Interviewer: How does a small binding domain hold a surface that is greasy in the middle and polar at the rim? That is the problem at this site on a Sel1 repeat family protein from Streptomyces. Its helices present a patch of valine, isoleucine, methionine and alanine, with asparagine and aspartate nearby, and a neighbouring loop offers backbone groups. Side chains that suit one part may be wrong a few ångströms away.
Target sequence: MSVPATPDAALWRLVRAAYDDGHPISMQDAARAAELGYVQGMVVYGIGLGNVGRDAEAEGWLRRSITHGDPMGSVALGTLYLDRGDLDEAERVIRPVAESGNAGAKEALAEIRQRRAARR
Starting nanobody: QVQLVESGGGLVQPGGSLRLSCAASGSITIFDLMGWYRQAPGEQRESVASMTSGGRTNYADSVKGRFTISRDNAKNTVALQMNSLKPEDTAVYYCHAEYISLGINFGYWGQGTQVTVSS

Predicted complex (target, then binder):
């Protein structure tokens, strides 16, 4: 993924550290990164929004990340649907990414299938 | 938009005690880790004490046996009891909390409260 045309180098490094290495990031920095067009920032901010129940906003940011080709956006969006019990939408978003080999998507797909089995 | 607000700092004589409190604007049970850091002038921020969601605690060597971290889930507070205070404990103390979601570590900091240990 390329750096945006108007980069904030310090913020970009914070986002990459959080995204790649698990370093802590604030919701405020995630929001700034998403608003500046950092695709990884859109994913991070979308996850954070979902965690605080701002689902429509989360969905919007995660869909934008998906249009830029980041498979983590699909994993996060599918997880948002999964957490709400919407197994059909979760699978629709997750399955193509899982079939392409993404480990996180495979884990999410397994969870979806486990929940379908439990509904019997 | 979780907010963490510290209180209980102040001026104390060596050998004295203080109790810091950190109030969260929401439930603290969502956090995988909560704790206290401190920063003295000209130094890097350092971990003082931490507590996992399962109750495991960790302390910096310099404070072991003198400081105790605790939490009250019903009041959404985390506290640091500081006994036998020394001048080298002088710092701004920060409440910190983290939680992990989909591999992303979301971190939160309070504004800090000053602790000064001086004769």
């Amino acid at each position: 993924m390329s750096v945006p045309a108007t980069p904030d180098a310090a913020l970009w490094r914070l986002v990459r550290a959080a995204y790649d290495d698990g370093h802590p990031i604030s919701m405020q920095d995630a929001a700034r990164a998403a608003e500046l067009g950092y695709v990884q920032g859109m994913v991070v901010y979308g996850i954070g929004l979902g965690n605080v129940g701002r689902d429509a906003e989360a969905e919007g940011w995660l869909r934008r990340s998906i249009t830029h080709g980041d498979p983590m956006g699909s994993v996060a969006l599918g997880t948002l649907y999964l957490d709400r019990g919407d197994l059909d939408e979760a699978e629709r978003v997750i399955r193509p990414v899982a079939e392409s080999g993404n480990a996180g998507a495979k884990e999410a797909l397994a969870e979806i299938r486990q929940r379908r089995a439990a509904r019997r | 938009q979780v907010q963490l607000v510290e209180s209980g700092g102040g001026l104390v004589q060596p050998g004295g005690s203080l109790r810091l409190s950190c109030a969260a604007s929401g439930s603290i049970t969502i956090f995988d880790l909560m704790g206290w850091y401190r920063q003295a002038p000209g130094e890097q921020r350092e971990s003082v004490a931490s507590m996992t969601s399962g109750g495991r605690t960790n302390y910096a060597d310099s404070v072991k046996g003198r400081f105790t971290i605790s939490r009250d889930n019903a009041k959404n507070t985390v506290a640091l009891q500081m006994n036998s205070l020394k001048p080298e404990d002088t710092a701004v103390y920060y409440c910190h909390a983290e939680y992990i979601s989909l591999g992303i570590n979301f971190g939160y900091w309070g504004q800090g409260t000053q602790v000064t240990v001086s004769s």

Designer: Every structure and binding effect we discuss is computed, not measured, so whether any of these designs really binds is unknown. Numbering simply runs along each chain as shown. In the starting model, the nanobody's third loop, CDR3, does most of the work. Its L102, I104 and F106 cover the target's greasy patch, while N105 and G107 make backbone hydrogen bonds to target I25.

Interviewer: Let's begin with three substitutions together. True or false: the S101R+G103D+G107A variant is predicted to outperform the starting design in binding the target?

Designer: Originally S101 hydrogen-bonds to target N51, G103 only grazes A18 and G22, and G107 makes its backbone bond to I25. True, it is predicted to outperform it, and it becomes the incumbent. R101 now forms a salt bridge with target D83 and lies against I47 and N51. D103 still only grazes its neighbours, and A107 keeps the backbone bond. The new charge pairing is a plausible reason, but the three changes aren't separated.

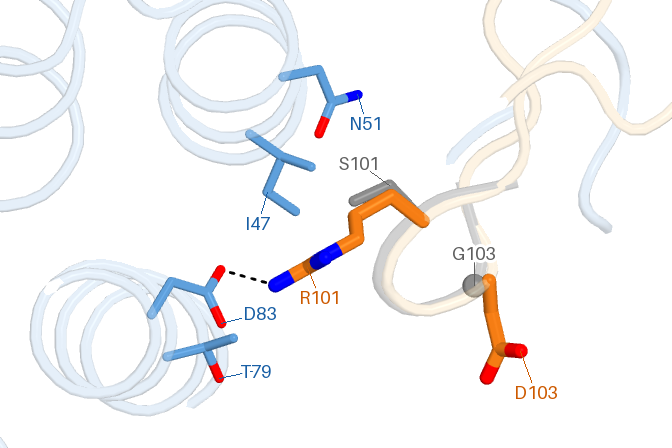
S101R and G103D beside target residues I47, N51, T79 and D83, with old side chains in gray, new ones in orange and the target in blue. Here and below, any dashes link polar atoms that lie close in one sampled model; some don't hold up in repeat predictions, and the text doesn't count them.

Interviewer: Binder Y99 sits against target N51. I would like to ask, if you don't mind, whether Y99H is bad news for the predicted binding.

Designer: No, it's good news: a large predicted gain, and H99 is carried forward. The histidine still rests on N51, and Y108 elsewhere in CDR3 now touches target M27. A smaller, more polar ring may suit the asparagine better, though these contacts don't explain so large a gain.

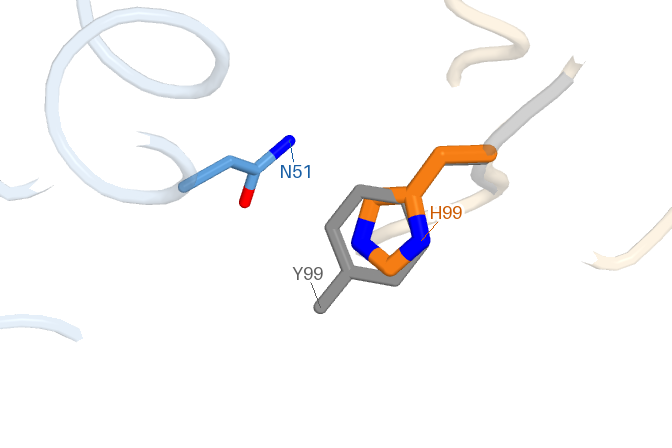
Y99H beside target residue N51.

Interviewer: With respect to the target, would you kindly let me know whether the R101L+F106L+Y108F variant is predicted to be an improvement on the incumbent?

Designer: In the incumbent, R101 pairs with D83, F106 covers M27, V44, I47 and G48, and Y108 touches M27. No, it's a large predicted step backward, so the incumbent stays. The model no longer places the binder with any confidence, so there are no new contacts to read. Leucine cannot replace arginine's charge opposite D83, which may contribute, but the blame can't be divided among the three.

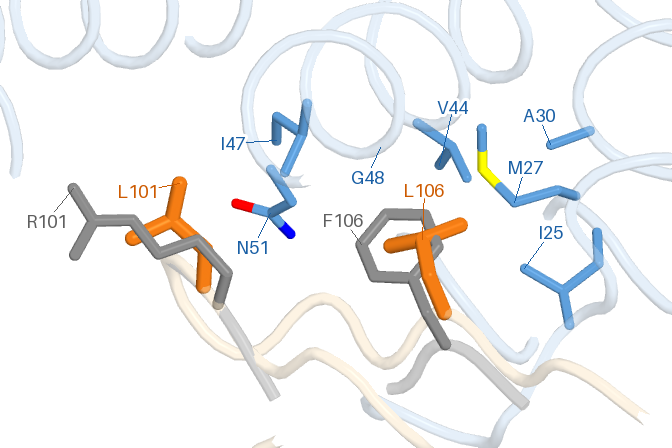
F106L and R101L beside target residues I25, M27, A30, V44, I47, G48 and N51.

Interviewer: L102 lies among target I47, M72, A76 and T79. Is L102D a neutral change as far as predicted binding goes?

Designer: No, it's predicted to be detrimental, and the incumbent stands. D102 keeps I47 and T79 but loses M72 and A76. Around it, H99 trades its packing on N51 for a hydrogen bond, I104 reaches M72, and Y108 comes away from M27. The likely reason is that a charged carboxylate is poorly suited to a mostly greasy pocket.

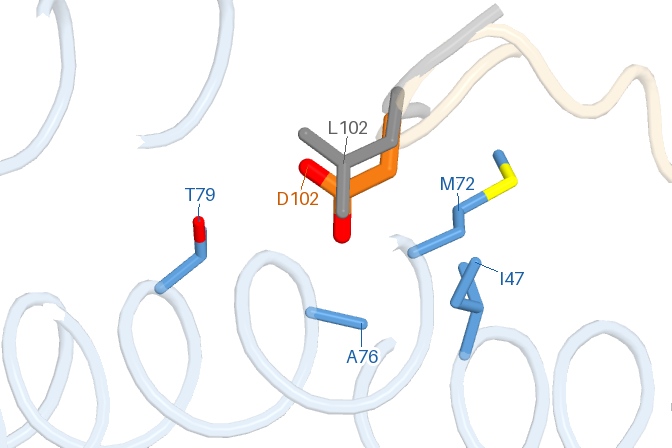
L102D beside target residues I47, M72, A76 and T79.

Interviewer: Now two changes in the first loop, CDR1, and one in CDR3. When you have a moment, I would like to know how the S27T+I28W+A107K variant compares with the incumbent in its predicted affinity for the target.

Designer: S27's side chain hydrogen-bonds to the backbone of target V52, I28 lightly touches N51 and V52, and A107 holds I25 through its backbone. The variant falls well short of the reference in the prediction, and nothing is carried forward. Its binding pose is too uncertain to interpret. Tryptophan's bulk may be hard to fit beside V52, but the threonine and lysine are equally open to suspicion.

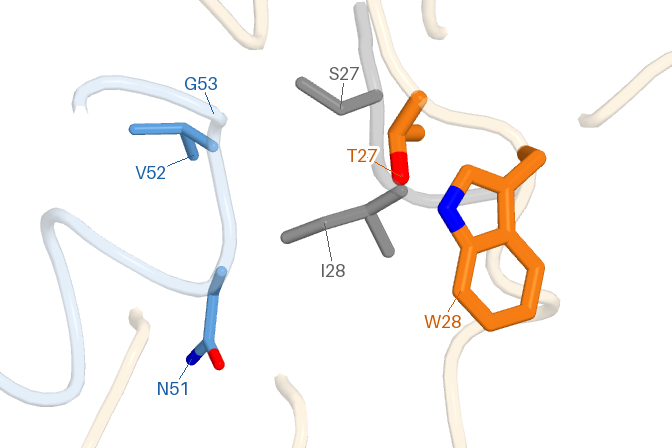
I28W and S27T beside target residues N51, V52 and G53, with the variant laid onto the earlier design's pose.

Interviewer: Here is a very small edit: Y108F removes one hydroxyl from a residue that touches target M27. True or false: this variant is predicted to outperform the incumbent?

Designer: False, it is predicted to underperform, and Y108 remains. F108 still touches M27, so the listed contacts don't explain the loss. All we can infer is that the hydroxyl matters, perhaps through its polarity.

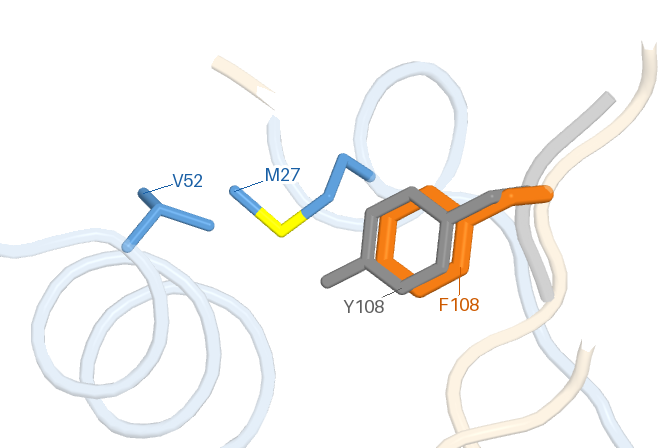
Y108F beside target residues M27 and V52.

Interviewer: I would like to ask, if you don't mind, whether R101Q+L102Q+Y108G is bad news for the predicted binding.

Designer: These residues supply the salt bridge to D83, the greasy contact with I47, M72, A76 and T79, and the ring against M27. Yes, it's bad news, with a large predicted loss, and the incumbent is unchanged. Again the model finds no reliable placement. The variant gives up a charge, a greasy side chain and an aromatic ring at once, which fits the size of the drop without ranking the three.

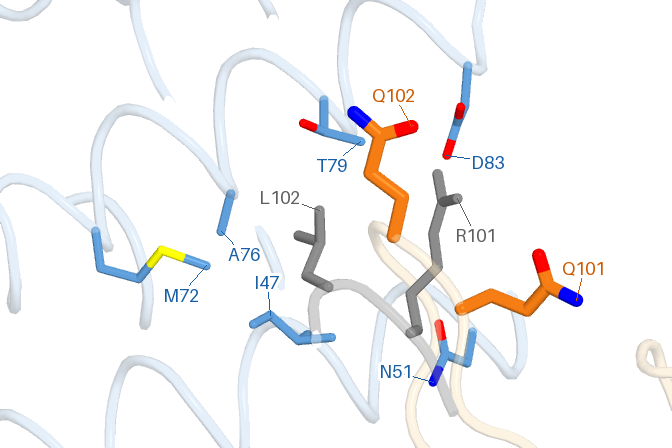
L102Q and R101Q beside target residues I47, N51, M72, A76, T79 and D83, with the variant laid onto the earlier design's pose.

Interviewer: I100 has no steady contact with the target. With respect to that target, would you kindly let me know whether the I100R variant is predicted to be an improvement on the incumbent?

Designer: Yes, an improvement in the prediction, and R100 joins the incumbent. The arginine itself only brushes target G22, while F106 gains a contact with I25. One possible reason is that a charged side chain is more at ease than isoleucine where little of the target covers it.

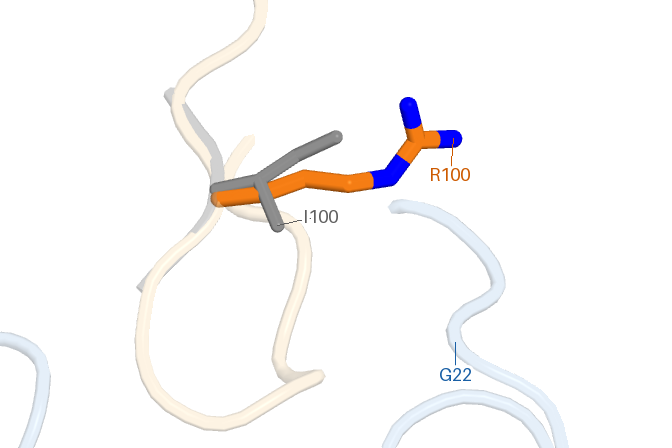
I100R beside target residue G22.

Interviewer: Is I30T+H99K+R101S a neutral change as far as predicted binding goes?

Designer: I30 has no steady target contact, H99 rests on N51, and R101 touches I47 and N51 as well as pairing with D83. No, it's predicted to be detrimental, so all three stay as they were. T30 still touches nothing steadily, K99 has only a slight contact with N51, and S101 returns to a hydrogen bond with N51. L102 also loses M72. The missing salt bridge is a likely contributor, though not an isolated one.

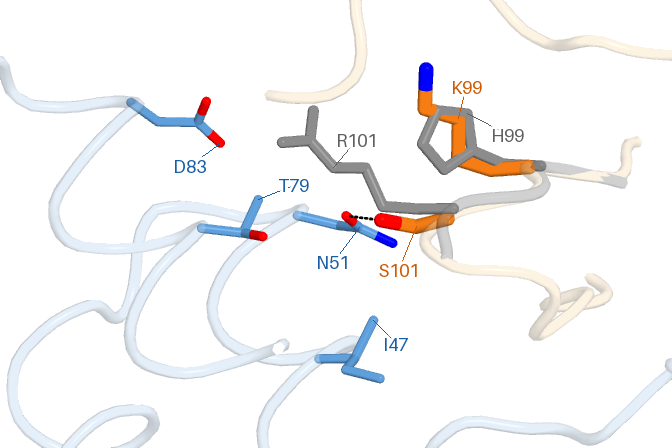
R101S and H99K beside target residues I47, N51, T79 and D83.

Interviewer: Y108F reappears, now with two other substitutions. When you have a moment, I would like to know how the I28G+I104V+Y108F variant compares with the incumbent in its predicted affinity.

Designer: I28 lightly touches N51 and V52, I104 sits on V44, and Y108 on M27. The variant falls far short of the reference in the prediction and is not adopted. V104 and F108 keep their contacts, but G28 has none, and neighbouring S27 loses V52. Y108F was already unfavorable alone. Glycine's missing side chain may add to the loss, but I104V isn't cleared either.

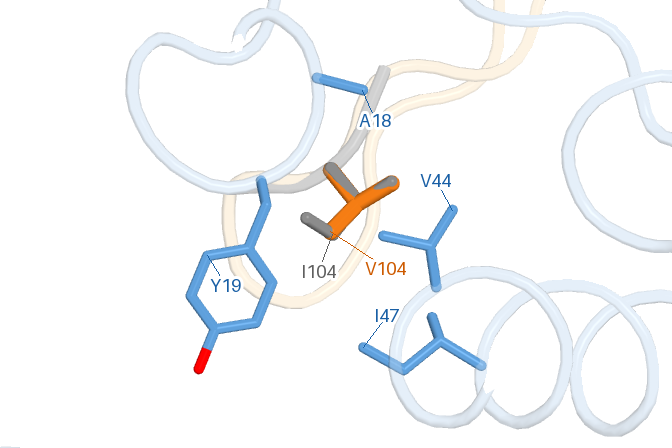
I104V beside target residues A18, Y19, V44 and I47.

Interviewer: Back to the greasy pocket around L102, with a longer acid this time. True or false: the L102E variant is predicted to outperform the incumbent?

Designer: False, it is predicted to underperform, and leucine stays. E102 still reaches I47, A76 and T79 but loses M72. H99 swaps packing for a hydrogen bond with N51, F106 loses I25, and Y108 loses M27. As with aspartate, the probable problem is negative charge in greasy surroundings, and the extra length doesn't rescue it.

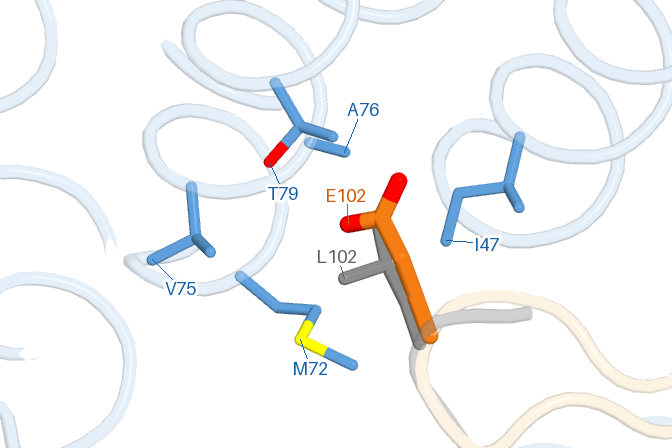
L102E beside target residues I47, M72, V75, A76 and T79.

Interviewer: A107 contributes its backbone bond to target I25 and little else. I would like to ask, if you don't mind, whether A107I is bad news for the predicted binding.

Designer: No, neither good nor bad: the prediction is about level, and A107 is retained. I107 keeps the backbone bond and adds side-chain contact with P24 and I25. Meanwhile, E98 loses P24 and R101 loses I47. Those gains and losses may simply offset each other.

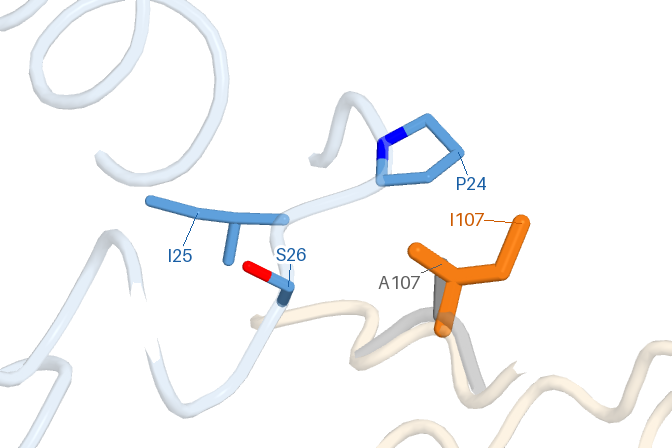
A107I beside target residues P24, I25 and S26.

Interviewer: With respect to the target, would you kindly let me know whether the D103E+I104V+F106R variant is predicted to be an improvement on the incumbent?

Designer: D103 only grazes A18 and G22, I104 sits on V44, and F106 covers I25, M27, V44, I47 and G48. No, it's a large predicted step backward, and the incumbent holds. No trustworthy pose emerges. Arginine's charge is a poor match for the greasy surface under F106, which makes it a reasonable suspect, but the other two changes are present as well.

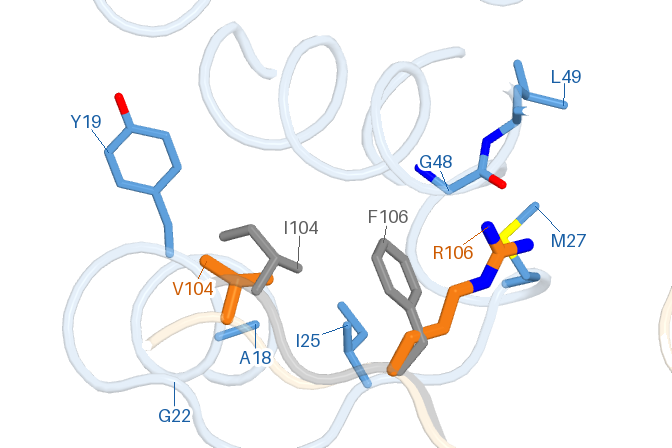
F106R and I104V beside target residues A18, Y19, G22, I25, M27, G48 and L49, with the variant laid onto the earlier design's pose.

Interviewer: Is S27G+F106I+A107M a neutral change as far as predicted binding goes?

Designer: S27 hydrogen-bonds to the backbone of N51 and V52, F106 has the broad contact just described, and A107 keeps its backbone bond to I25. No, it's predicted to be beneficial, and all three are carried forward. G27 merely grazes N51, and I106 covers only M27 and G48. M107 keeps the backbone bond and adds P24 and I25, while I104 gains I47. R101 loses I47 and N51 but keeps its salt bridge. Methionine's greasy contact may help, yet several contacts disappear, so the list doesn't settle the cause.

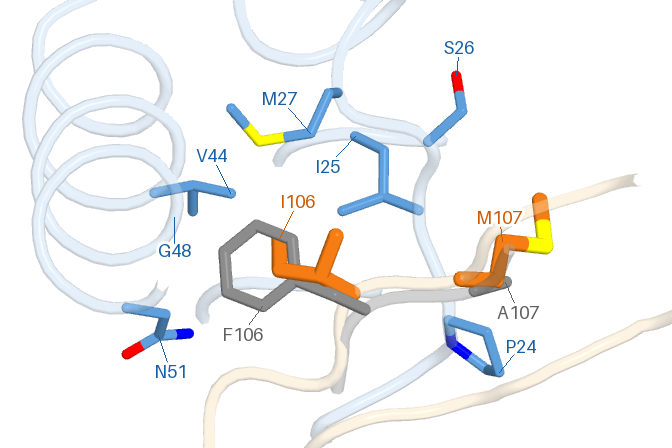
F106I and A107M beside target residues P24, I25, S26, M27, V44, G48 and N51.

Interviewer: When you have a moment, I would like to know how the G26W+G27R+E98H variant compares with the incumbent in its predicted affinity.

Designer: G26 and G27 only graze V52 and N51 respectively, while E98 sits against P24. The variant falls far short of the reference in the prediction, so none of it is kept. W26 gains V52 and G53, but R27 and H98 hold nothing steadily, I28 loses V52, and the whole pose shifts. Two bulky side chains replacing glycines may force that shift, though E98H could also contribute.

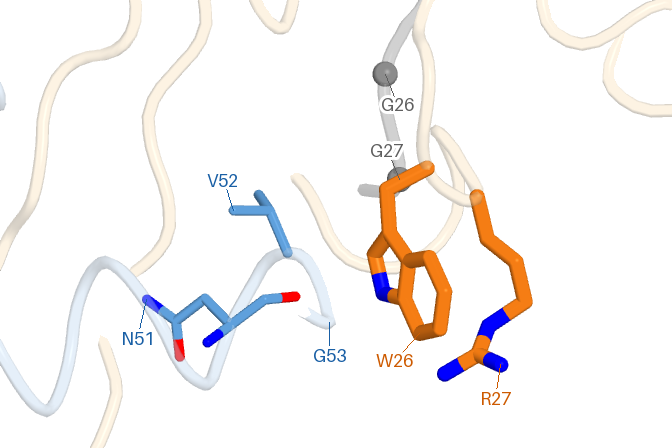
G26W and G27R beside target residues N51, V52 and G53.

Interviewer: True or false: the L102V+I106M+Y108F variant, greasy throughout, is predicted to outperform the incumbent?

Designer: L102 fills the pocket of I47, M72, A76 and T79, I106 touches M27 and G48, and Y108 touches M27. False, it is predicted to underperform by a wide margin, and the incumbent remains. The pose can't be trusted. Y108F is unfavorable by itself in an earlier background, and valine's smaller size may leave the pocket less well filled, but the shares can't be assigned.

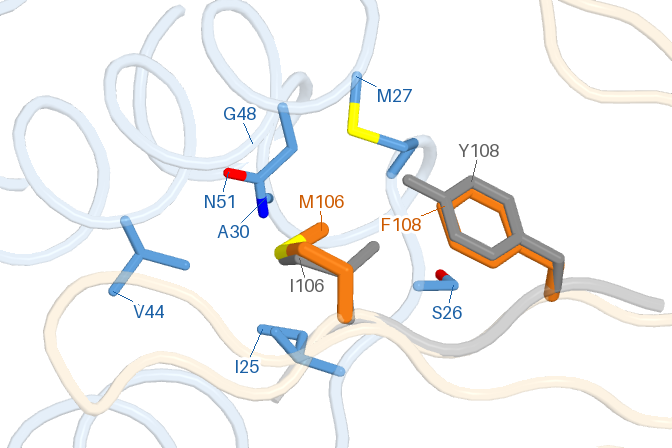
I106M and Y108F beside target residues I25, S26, M27, A30, V44, G48 and N51.

Interviewer: I104 now touches both V44 and I47. I would like to ask, if you don't mind, whether I104E is bad news for the predicted binding.

Designer: Yes, it's bad news, a large predicted loss from one substitution, and I104 stays. The model has no dependable placement for the variant. Negative charge facing valine and isoleucine is the likely reason.

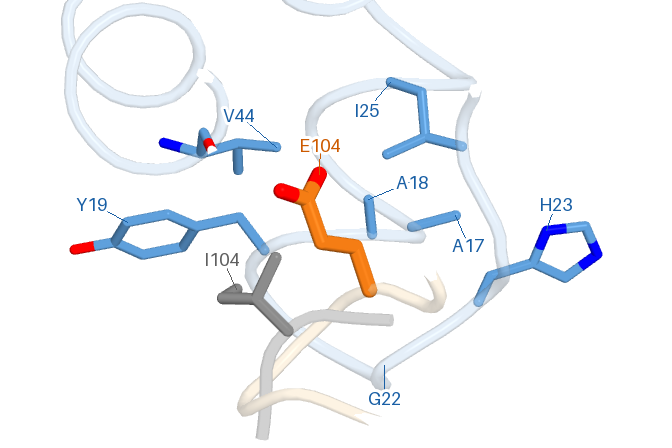
I104E beside target residues A17, A18, Y19, G22, H23, I25 and V44, with the variant laid onto the earlier design's pose.

Interviewer: So which design is the overall best?

Designer: The one carrying S27G+Y99H+I100R+S101R+G103D+F106I+G107M relative to the start. It is predicted to bind far better than the starting design, with a confidently modelled interface.
Final design: QVQLVESGGGLVQPGGSLRLSCAASGGITIFDLMGWYRQAPGEQRESVASMTSGGRTNYADSVKGRFTISRDNAKNTVALQMNSLKPEDTAVYYCHAEHRRLDINIMYWGQGTQVTVSS

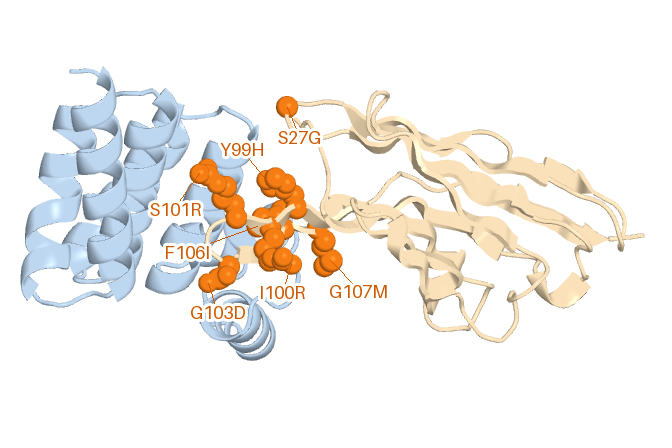
The whole final complex, with the target in pale blue, the binder in pale orange and the side chains that differ from the start as orange spheres.

Interviewer: What, then, does this target want from a binder?

Designer: The predictions favor a greasy CDR3 core with polar groups placed around it. Position 102 wants leucine against I47, M72, A76 and T79: both acids are unfavorable there on their own, and glutamine and valine appear only in losing combinations. Position 104 wants isoleucine on V44 and I47, and glutamate there is strongly disfavored. Position 106 accepts phenylalanine or isoleucine. Arginine there is suspect but never tested alone.

Position 101 favors arginine, for the salt bridge with D83. Every variant that removes it does worse, though always alongside other changes. Histidine at 99 is preferred to tyrosine beside N51, arginine at 100 to isoleucine, and tyrosine at 108 to phenylalanine.

At 107, the backbone bond to I25 persists with glycine, alanine, isoleucine or methionine, and the larger greasy side chains also reach P24. N105 makes a similar backbone bond but is never varied. In CDR1, I28 touches V52, and bulky replacements nearby occur only in losing combinations, so caution is sensible there. Above all, avoid putting acids into the greasy centre.